# Designing a nanobody against a BrnT family toxin

Target, a bacterial BrnT family toxin: MDFDFIWDDEKYQRVVADHAVRFYEVVSAFDDPNGYETNDPAGHSDRWLWVGQTVQGRILAVVYTEEELPLYRLITAFDAEGRWLDAYHQRQRI

Starting nanobody (numbered sequentially, not by an antibody scheme): EVQLVESGGGLVQPGGSLRLSCAASGFTLGDNRSIGWVRRAPGKGEELVARILPWTGDTYYADSVKGRFTISADISKNTAYLQMNSLRVEDTAVYYCARRGYSRDTGTMKLIWGQGTLVTVSS

A model of the two together, with the target as the first chain:
């Protein structure tokens, strides 16, 4: 089953302004066969973090929900840093 | 090819228990991706019931099942489980095991699930 994404416009515009991340980059990052999942950094039990590389090589951390499967509701996205970036590179070696 | 096969469903009385199994093939549950259970009750959409990240041990449960259901994974058997206790009539649904899987044919991630297993809770 294919899945699709929705993003609240006000949240999206804030992400563009704050992190320079475009919607199509997030979609591209979810297609990364080496991407991984983990828990939301802010601790929300209904949110998840995807770490994946875009086709341009940018590695993103994307916060989303799965309450409307197969639709993923996007919350925020930013460049992966620190332990998330480290884990991404370690995953590539395995 | 990536496949998930659910089993363990059946007819039980309210208050009863069932253990669902999800046998995975074509990938390893020990990868850095979650596996979960989604259910579809008659006339309702899909509800994420439980999800586990096997490499961290982190779990998620819907409020409707918290305290009654337990998700687990046995990486050596490449199988995930959903232990369902204190079953109620509203738990009646088809239960699907689900996760993301990469399709080489399309070059994209897909949500993969099997045919489902029916759980009926009735007096």
């Amino acid at each position: 089953m294919d899945f699709d994404f929705i993003w609240d416009d006000e949240k999206y515009q804030r992400v563009v302004a704050d992190h320079a991340v475009r919607f199509y980059e997030v979609v591209s990052a979810f297609d990364d066969p080496n991407g991984y999942e983990t828990n939301d950094p802010a601790g929300h039990s209904d949110r998840w973090l995807w770490v994946g590389q875009t086709v341009q090589g940018r590695i993103l951390a994307v916060v989303y929900t799965e309450e409307e499967l197969p639709l993923y509701r996007l919350i925020t996205a930013f460049d992966a840093e620190g332990r998330w970036l480290d884990a991404y590179h370690q995953r590539q070696r395995i | 090819e990536v496949q998930l096969v659910e089993s363990g469903g059946g007819l039980v009385q309210p208050g009863g228990s069932l253990r669902l199994s999800c046998a995975a093939s074509g990938f390893t549950l020990g990868d850095n991706r979650s596996i979960g259970w989604v259910r579809r009750a008659p006339g309702k959409g899909e509800e994420l019931v439980a999800r586990i990240l096997p490499w961290t041990g982190d779990t998620y449960y819907a409020d409707s099942v918290k305290g009654r259901f337990t998700i687990s994974a046995d990486i050596s058997k490449n199988t995930a489980y959903l232990q369902m206790n204190s079953l109620r009539v509203e738990d009646t649904a088809v239960y699907y095991c689900a996760r993301r899987g990469y399709s080489r044919d399309t070059g994209t991630m897909k949500l993969i699930w099997g045919q489902g297993t029916l759980v009926t809770v009735s007096s």

Every structure and outcome here is a computed prediction, and none rests on measured binding.

## Step 1: Asn32 to Lys

In the starting binder, Asn32 of CDR1 shares a backbone hydrogen bond with target Glu37, and also touches and hydrogen bonds to target Arg91. Under its replacement by Lys, predicted affinity goes up sharply.

Lys32 keeps the backbone bond and lies against target Tyr36 and Arg91, while binder Trp55 gains contacts with target Glu37 and Thr38. The longer side chain may fit this surface better and help the neighboring loop settle. This design becomes the current lead.

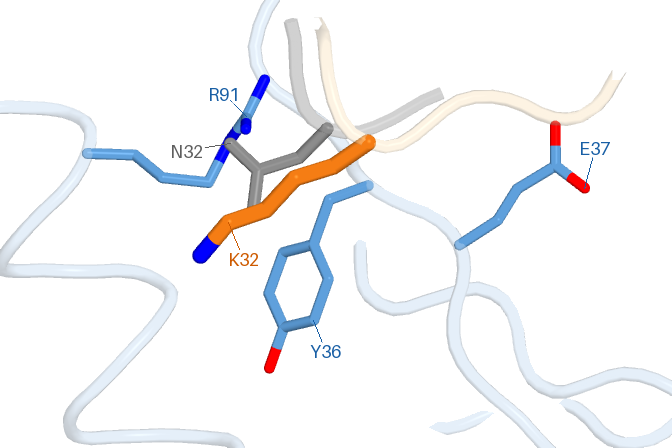
Asn32 to Lys, with the old side chain in gray, the new one in orange, and target Tyr36, Glu37 and Arg91 in blue. Dashes in these pictures mark polar contacts in a single prediction; the discussion ignores those that don't recur across predictions.

## Step 2: Lys110 to Gly

Binder Lys110, in CDR3, only grazes target Met1, Asp2 and Phe3. Introduced into the current lead, Gly at this position is a setback for predicted binding.

Gly110 makes no lasting contact. Binder Arg100 and Met109 lose touch with target Phe3, and binder Leu111 loses its backbone bond to target Met1. Glycine's flexibility probably loosens the stretch that holds the target's N-terminus, and Lys110 stays.

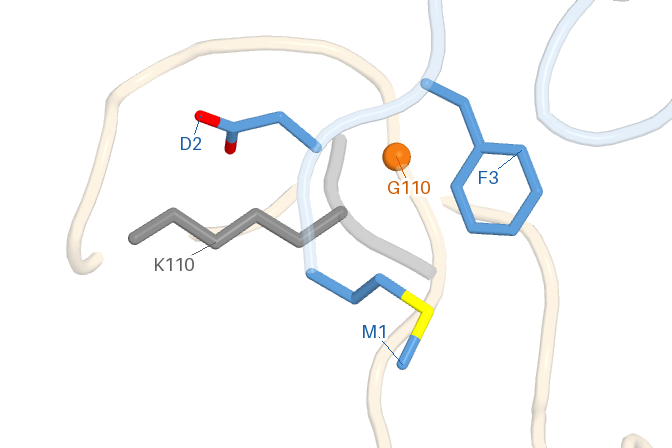
Lys110 to Gly, beside target Met1, Asp2 and Phe3.

## Step 3: Asp58 to Val

Binder Asp58, in CDR2, rests against target Asn39 and Trp48. Relative to the current lead, the Val variant is predicted to bind about the same.

Val58 touches the same residues. Binder Thr56 gains a hydrogen bond to target Asn39, while binder Trp55 parts from target Tyr36. The negative charge seems dispensable, but a hydrophobic side chain offers no clear advantage and is not kept.

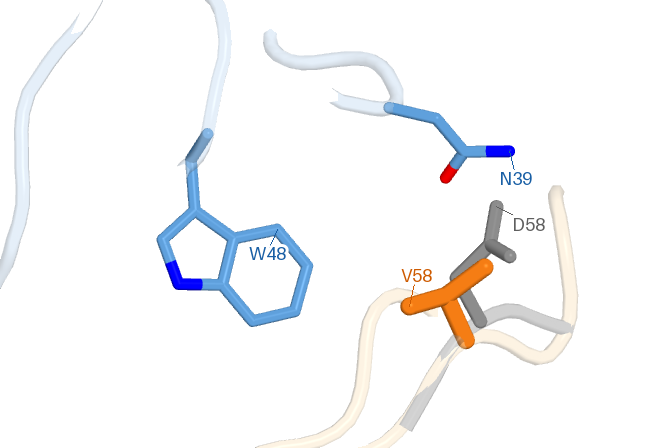
Asp58 to Val, beside target Asn39 and Trp48.

## Step 4: Arg51 to Tyr

Binder Arg51, in CDR2, lies against target Trp48 and forms a salt bridge with target Glu66. Consider Tyr in its place: it hurts predicted binding badly.

The variant has no reliable bound arrangement, so its contacts cannot be described. A neutral ring cannot form the salt bridge and may be too bulky here, either of which could explain the loss. Arg51 stays.

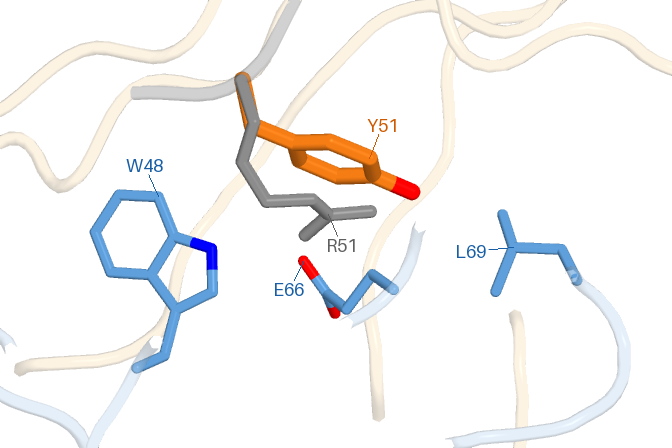
Arg51 to Tyr, overlaid on the earlier design's pose, with target Trp48, Glu66 and Leu69.

## Step 5: Asp58 to Ser

Binder Asp58, which in the current lead touches target Asn39 and Trp48 without hydrogen bonding, now becomes Ser. Computed affinity following this replacement turns out higher.

Ser58 hydrogen bonds to target Asn39 and stays against target Trp48. Binder Thr56 also bonds to that asparagine, but did so with Val58 for no net gain. The benefit therefore probably comes from the small hydroxyl side chain and its own bond. Ser58 joins Lys32 in the current lead.

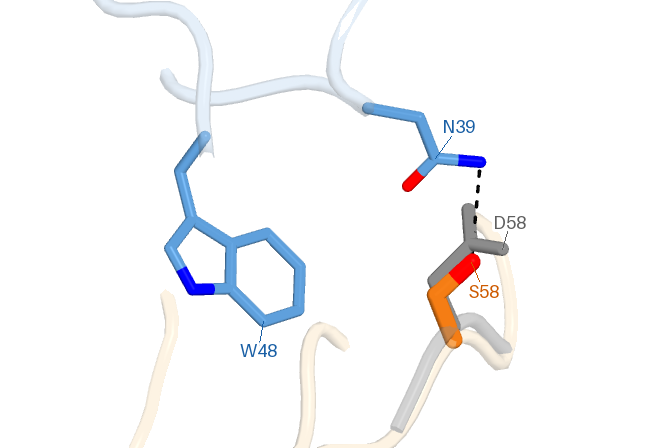
Asp58 to Ser, beside target Asn39 and Trp48.

## Step 6: Ser34 to Arg

Binder Ser34, in CDR1, hydrogen bonds to target Glu37 through both backbone and side chain. Arg here is expected to leave affinity about the same.

Arg34 forms salt bridges with target Glu37 and Glu66, touches target Trp48 and hydrogen bonds to target Tyr64. Meanwhile, binder Arg51 gives up its links to target Glu37, Trp48 and Tyr64. One arginine apparently just takes over the other's partners. Ser34 stays.

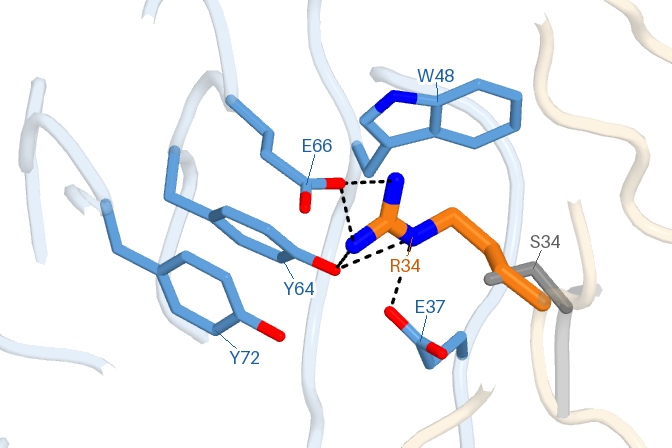
Ser34 to Arg, among target Glu37, Trp48, Tyr64, Glu66 and Tyr72.

## Step 7: Arg100 to Ile

Binder Arg100, in CDR3, forms salt bridges with target Glu37 and Glu66, hydrogen bonds to target Tyr64 and Tyr72, and touches target Phe3 and Phe30. Under its replacement by Ile, predicted affinity goes down steeply.

No trustworthy model of the complex emerges. Short, uncharged Ile probably leaves the glutamates without an important countercharge, however well it might suit the surrounding rings. The current lead is unchanged.

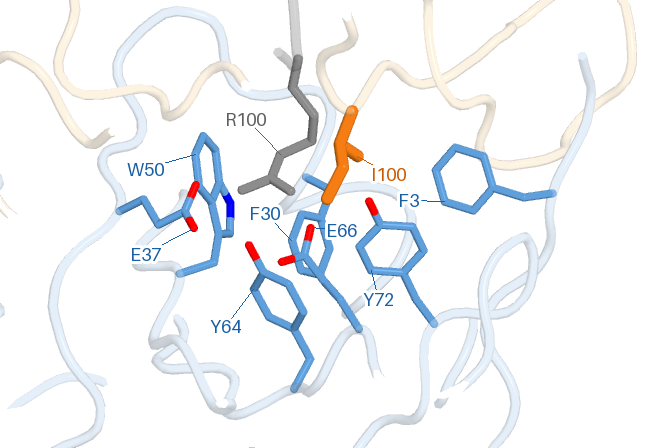
Arg100 to Ile, among target Phe3, Phe30, Glu37, Trp50, Tyr64, Glu66 and Tyr72.

## Step 8: Trp55 to Gln

Binder Trp55, in CDR2, covers target Tyr36, Glu37 and Thr38 and hydrogen bonds to the glutamate's backbone. Introduced here, Gln is a setback for modelled binding.

Gln55 has no persistent contact with the target. Although glutamine can also donate a hydrogen bond, it likely lacks the broad, flat surface needed to lie along this strand. Trp55 stays.

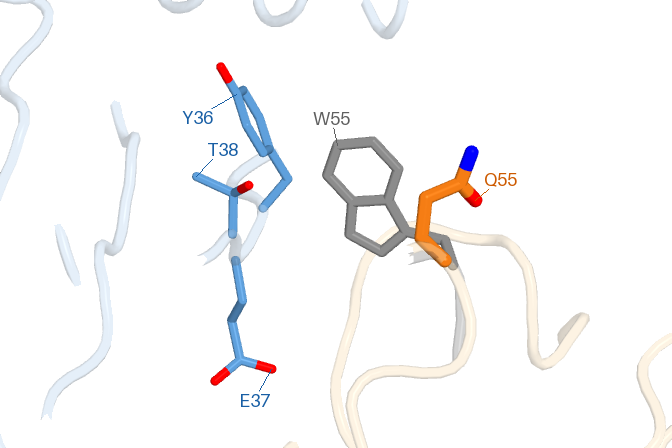
Trp55 to Gln, beside target Tyr36, Glu37 and Thr38.

## Step 9: Arg33 to Lys

Binder Arg33, in CDR1, hydrogen bonds to the backbone of target Pro33 and Gly35, touches target Trp50 and sits near the like charge of target Arg91. Relative to the current lead, the Lys variant is expected to bind about equally well.

Lys33 reproduces all of this, including the nearby like charge. Either long, positive hydrogen bond donor seems to serve, and Arg33 stays.

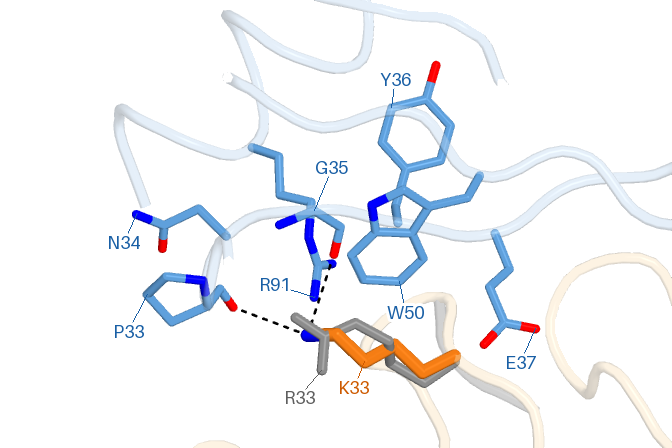
Arg33 to Lys, with target Pro33 through Glu37, Trp50 and Arg91.

## Step 10: Met109 to Tyr

Binder Met109, in CDR3, touches target Phe3 and Asp31, and its backbone hydrogen bonds to the latter. Take Tyr as its replacement: it hurts predicted binding.

Tyr109 keeps the backbone bond and meets target Phe3, Phe30 and Trp50, so the contacts do not explain the decline. A rigid, hydroxyl-bearing ring may fit among these aromatics less comfortably than flexible methionine. Met109 stays.

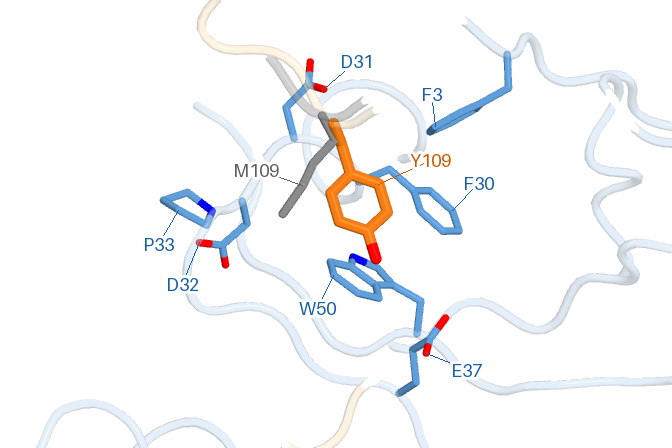
Met109 to Tyr, with target Phe3, Phe30, Asp31 and Trp50.

## Step 11: Leu111 to Lys

Binder Leu111, in CDR3, rests on target Met1, and their backbones share a hydrogen bond. Predicted affinity following a replacement by Lys turns out lower.

Lys111 merely brushes target Phe3 and Leu69. Binder Lys110 loses a salt bridge to target Asp2, and binder Arg100 its hydrogen bond to target Tyr72. A hydrophobic side chain probably helps keep the target's N-terminus in place. Leu111 stays.

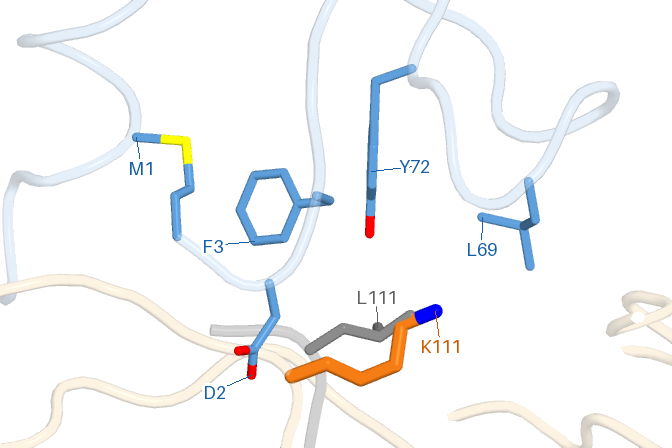
Leu111 to Lys, with target Met1, Asp2, Phe3, Leu69 and Tyr72.

## Step 12: Lys32 to Asn

Binder Lys32, now touching target Tyr36 and pairing backbones with target Glu37, returns to its starting identity. Asn here is expected to lower affinity.

Asn32 keeps both contacts and regains its hydrogen bond to target Arg91, so contacts alone do not account for the drop. The preference agrees with step 1, and Lys32 stays.

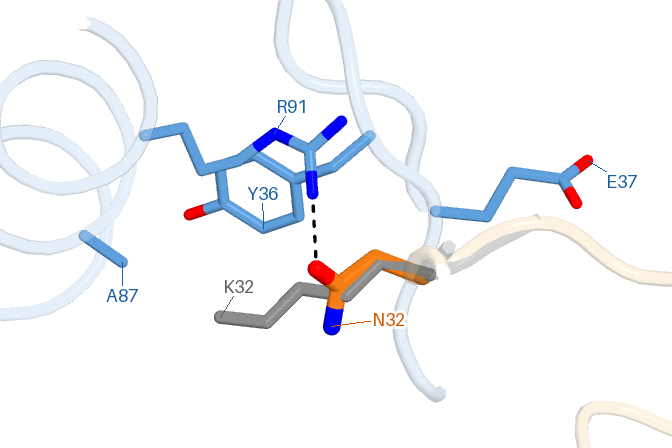
Lys32 to Asn, with target Tyr36, Glu37, Ala87 and Arg91.

## Step 13: Leu53 to Ile

Binder Leu53, in CDR2, nestles against target Glu37, Thr38 and Trp48. Under its replacement by the isomer Ile, computed affinity goes down by a large margin.

Ile53 touches the same residues, while target Trp48 trades contact with binder Ser58 for binder Tyr60. These shifts hardly explain so large an effect, though branching next to the backbone may disturb a close fit. Leu53 stays.

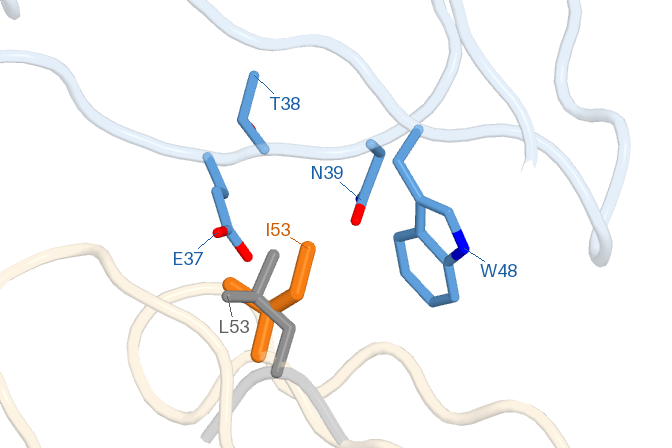
Leu53 to Ile, beside target Glu37, Thr38, Asn39 and Trp48.

## Step 14: Lys32 to Gly

Binder Lys32 lies against target Tyr36, with its backbone bonded to target Glu37. Consider Gly, which removes the side chain altogether: it weakens predicted binding.

Gly32 retains only the backbone bond, and binder Trp55 loses contact with target Thr38. The lysine side chain thus appears to contribute something, perhaps by steadying the loops against this strand. It stays in the current lead.

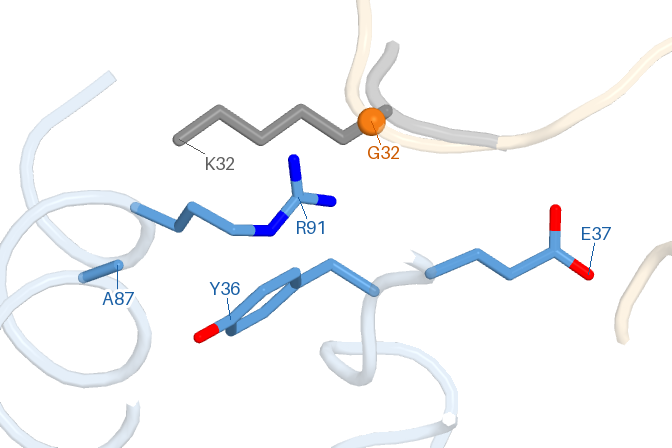
Lys32 to Gly, with target Tyr36, Glu37, Ala87 and Arg91.

## Step 15: Arg100 to Lys

Binder Arg100 pairs with target Glu37 and Glu66 amid target Phe3, Phe30, Tyr64 and Tyr72. Relative to the current lead, the Lys variant is predicted to bind better.

Lys100 keeps both salt bridges and the hydrogen bond to target Tyr64. It gives up target Phe3 and the bond to target Tyr72, but now touches target Trp50, as does binder Met109. Together with the Ile result, this suggests that the charge is essential and that slimmer lysine fits the aromatic pocket better. Lys100 enters the current lead.

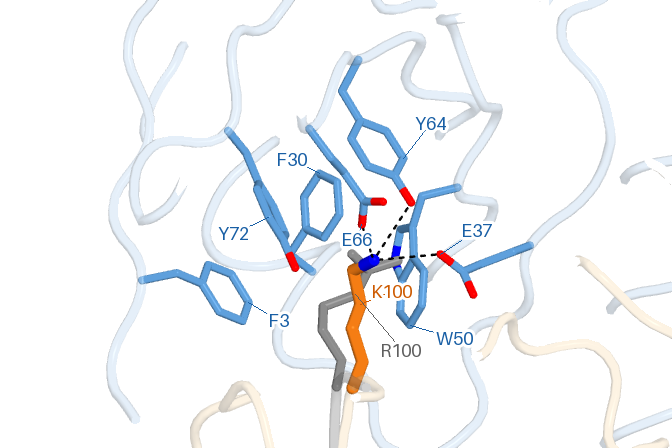
Arg100 to Lys, among target Phe3, Phe30, Glu37, Trp50, Tyr64, Glu66 and Tyr72.

## Step 16: Leu53 to His

Binder Leu53 still sits against target Glu37, Thr38 and Trp48. With His in its place, modelled affinity turns out lower.

His53 hydrogen bonds to the backbone of target Glu37 but leaves target Thr38 and Trp48. Binder Trp55 loses its own bond to that backbone and its contact with target Thr38. The polar ring may compete with this neighbor and, like Ile, fail to match leucine's shape. Leu53 stays.

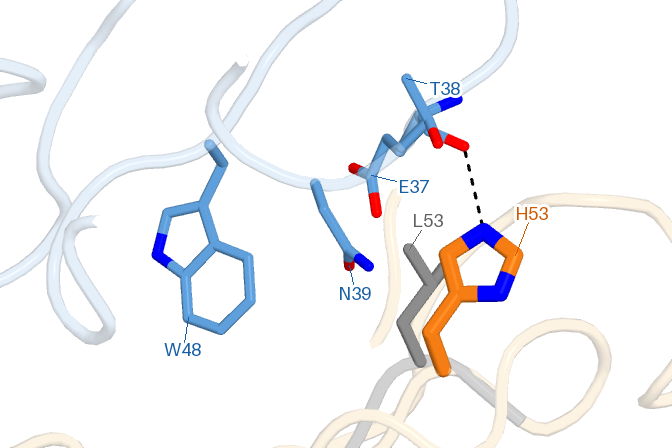
Leu53 to His, beside target Glu37, Thr38, Asn39 and Trp48.

## The final design and what the predictions favor

The best design carries Asn32 to Lys, Asp58 to Ser and Arg100 to Lys. It is predicted to bind far better than the start, through a confidently modelled interface.

Final nanobody: EVQLVESGGGLVQPGGSLRLSCAASGFTLGDKRSIGWVRRAPGKGEELVARILPWTGSTYYADSVKGRFTISADISKNTAYLQMNSLRVEDTAVYYCARKGYSRDTGTMKLIWGQGTLVTVSS

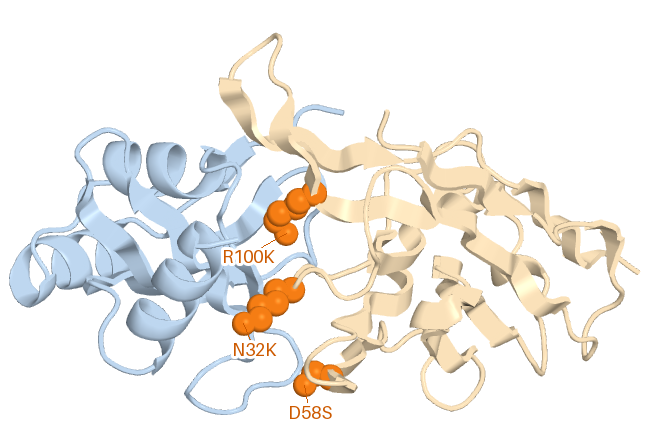
The whole final complex, with the target pale blue, the binder pale orange and the replaced side chains as orange spheres.

The predictions favor positive side chains facing target Glu37 and Glu66, supplied by binder Arg51 and Lys100. The uncharged replacements tried at these positions are very costly, while another arginine at binder position 34 adds no clear benefit.

Around target Tyr36 to Asn39 and Trp48, they favor a binder with Lys at 32, the particular shape of Leu at 53, a broad Trp ring at 55 and a small, hydrogen bonding Ser at 58. Binder position 33 accepts Arg or Lys. Near the target's N-terminus, they favor flexible Met109 and hydrophobic Leu111 in the binder, with Lys110 between them.

The predictions argue against Gly at binder positions 32 and 110, Asn at 32, Ile or His at 53, Gln at 55, Tyr at 109 and Lys at 111. Across these steps, charge and fit appear to guide predicted affinity better than added contacts do.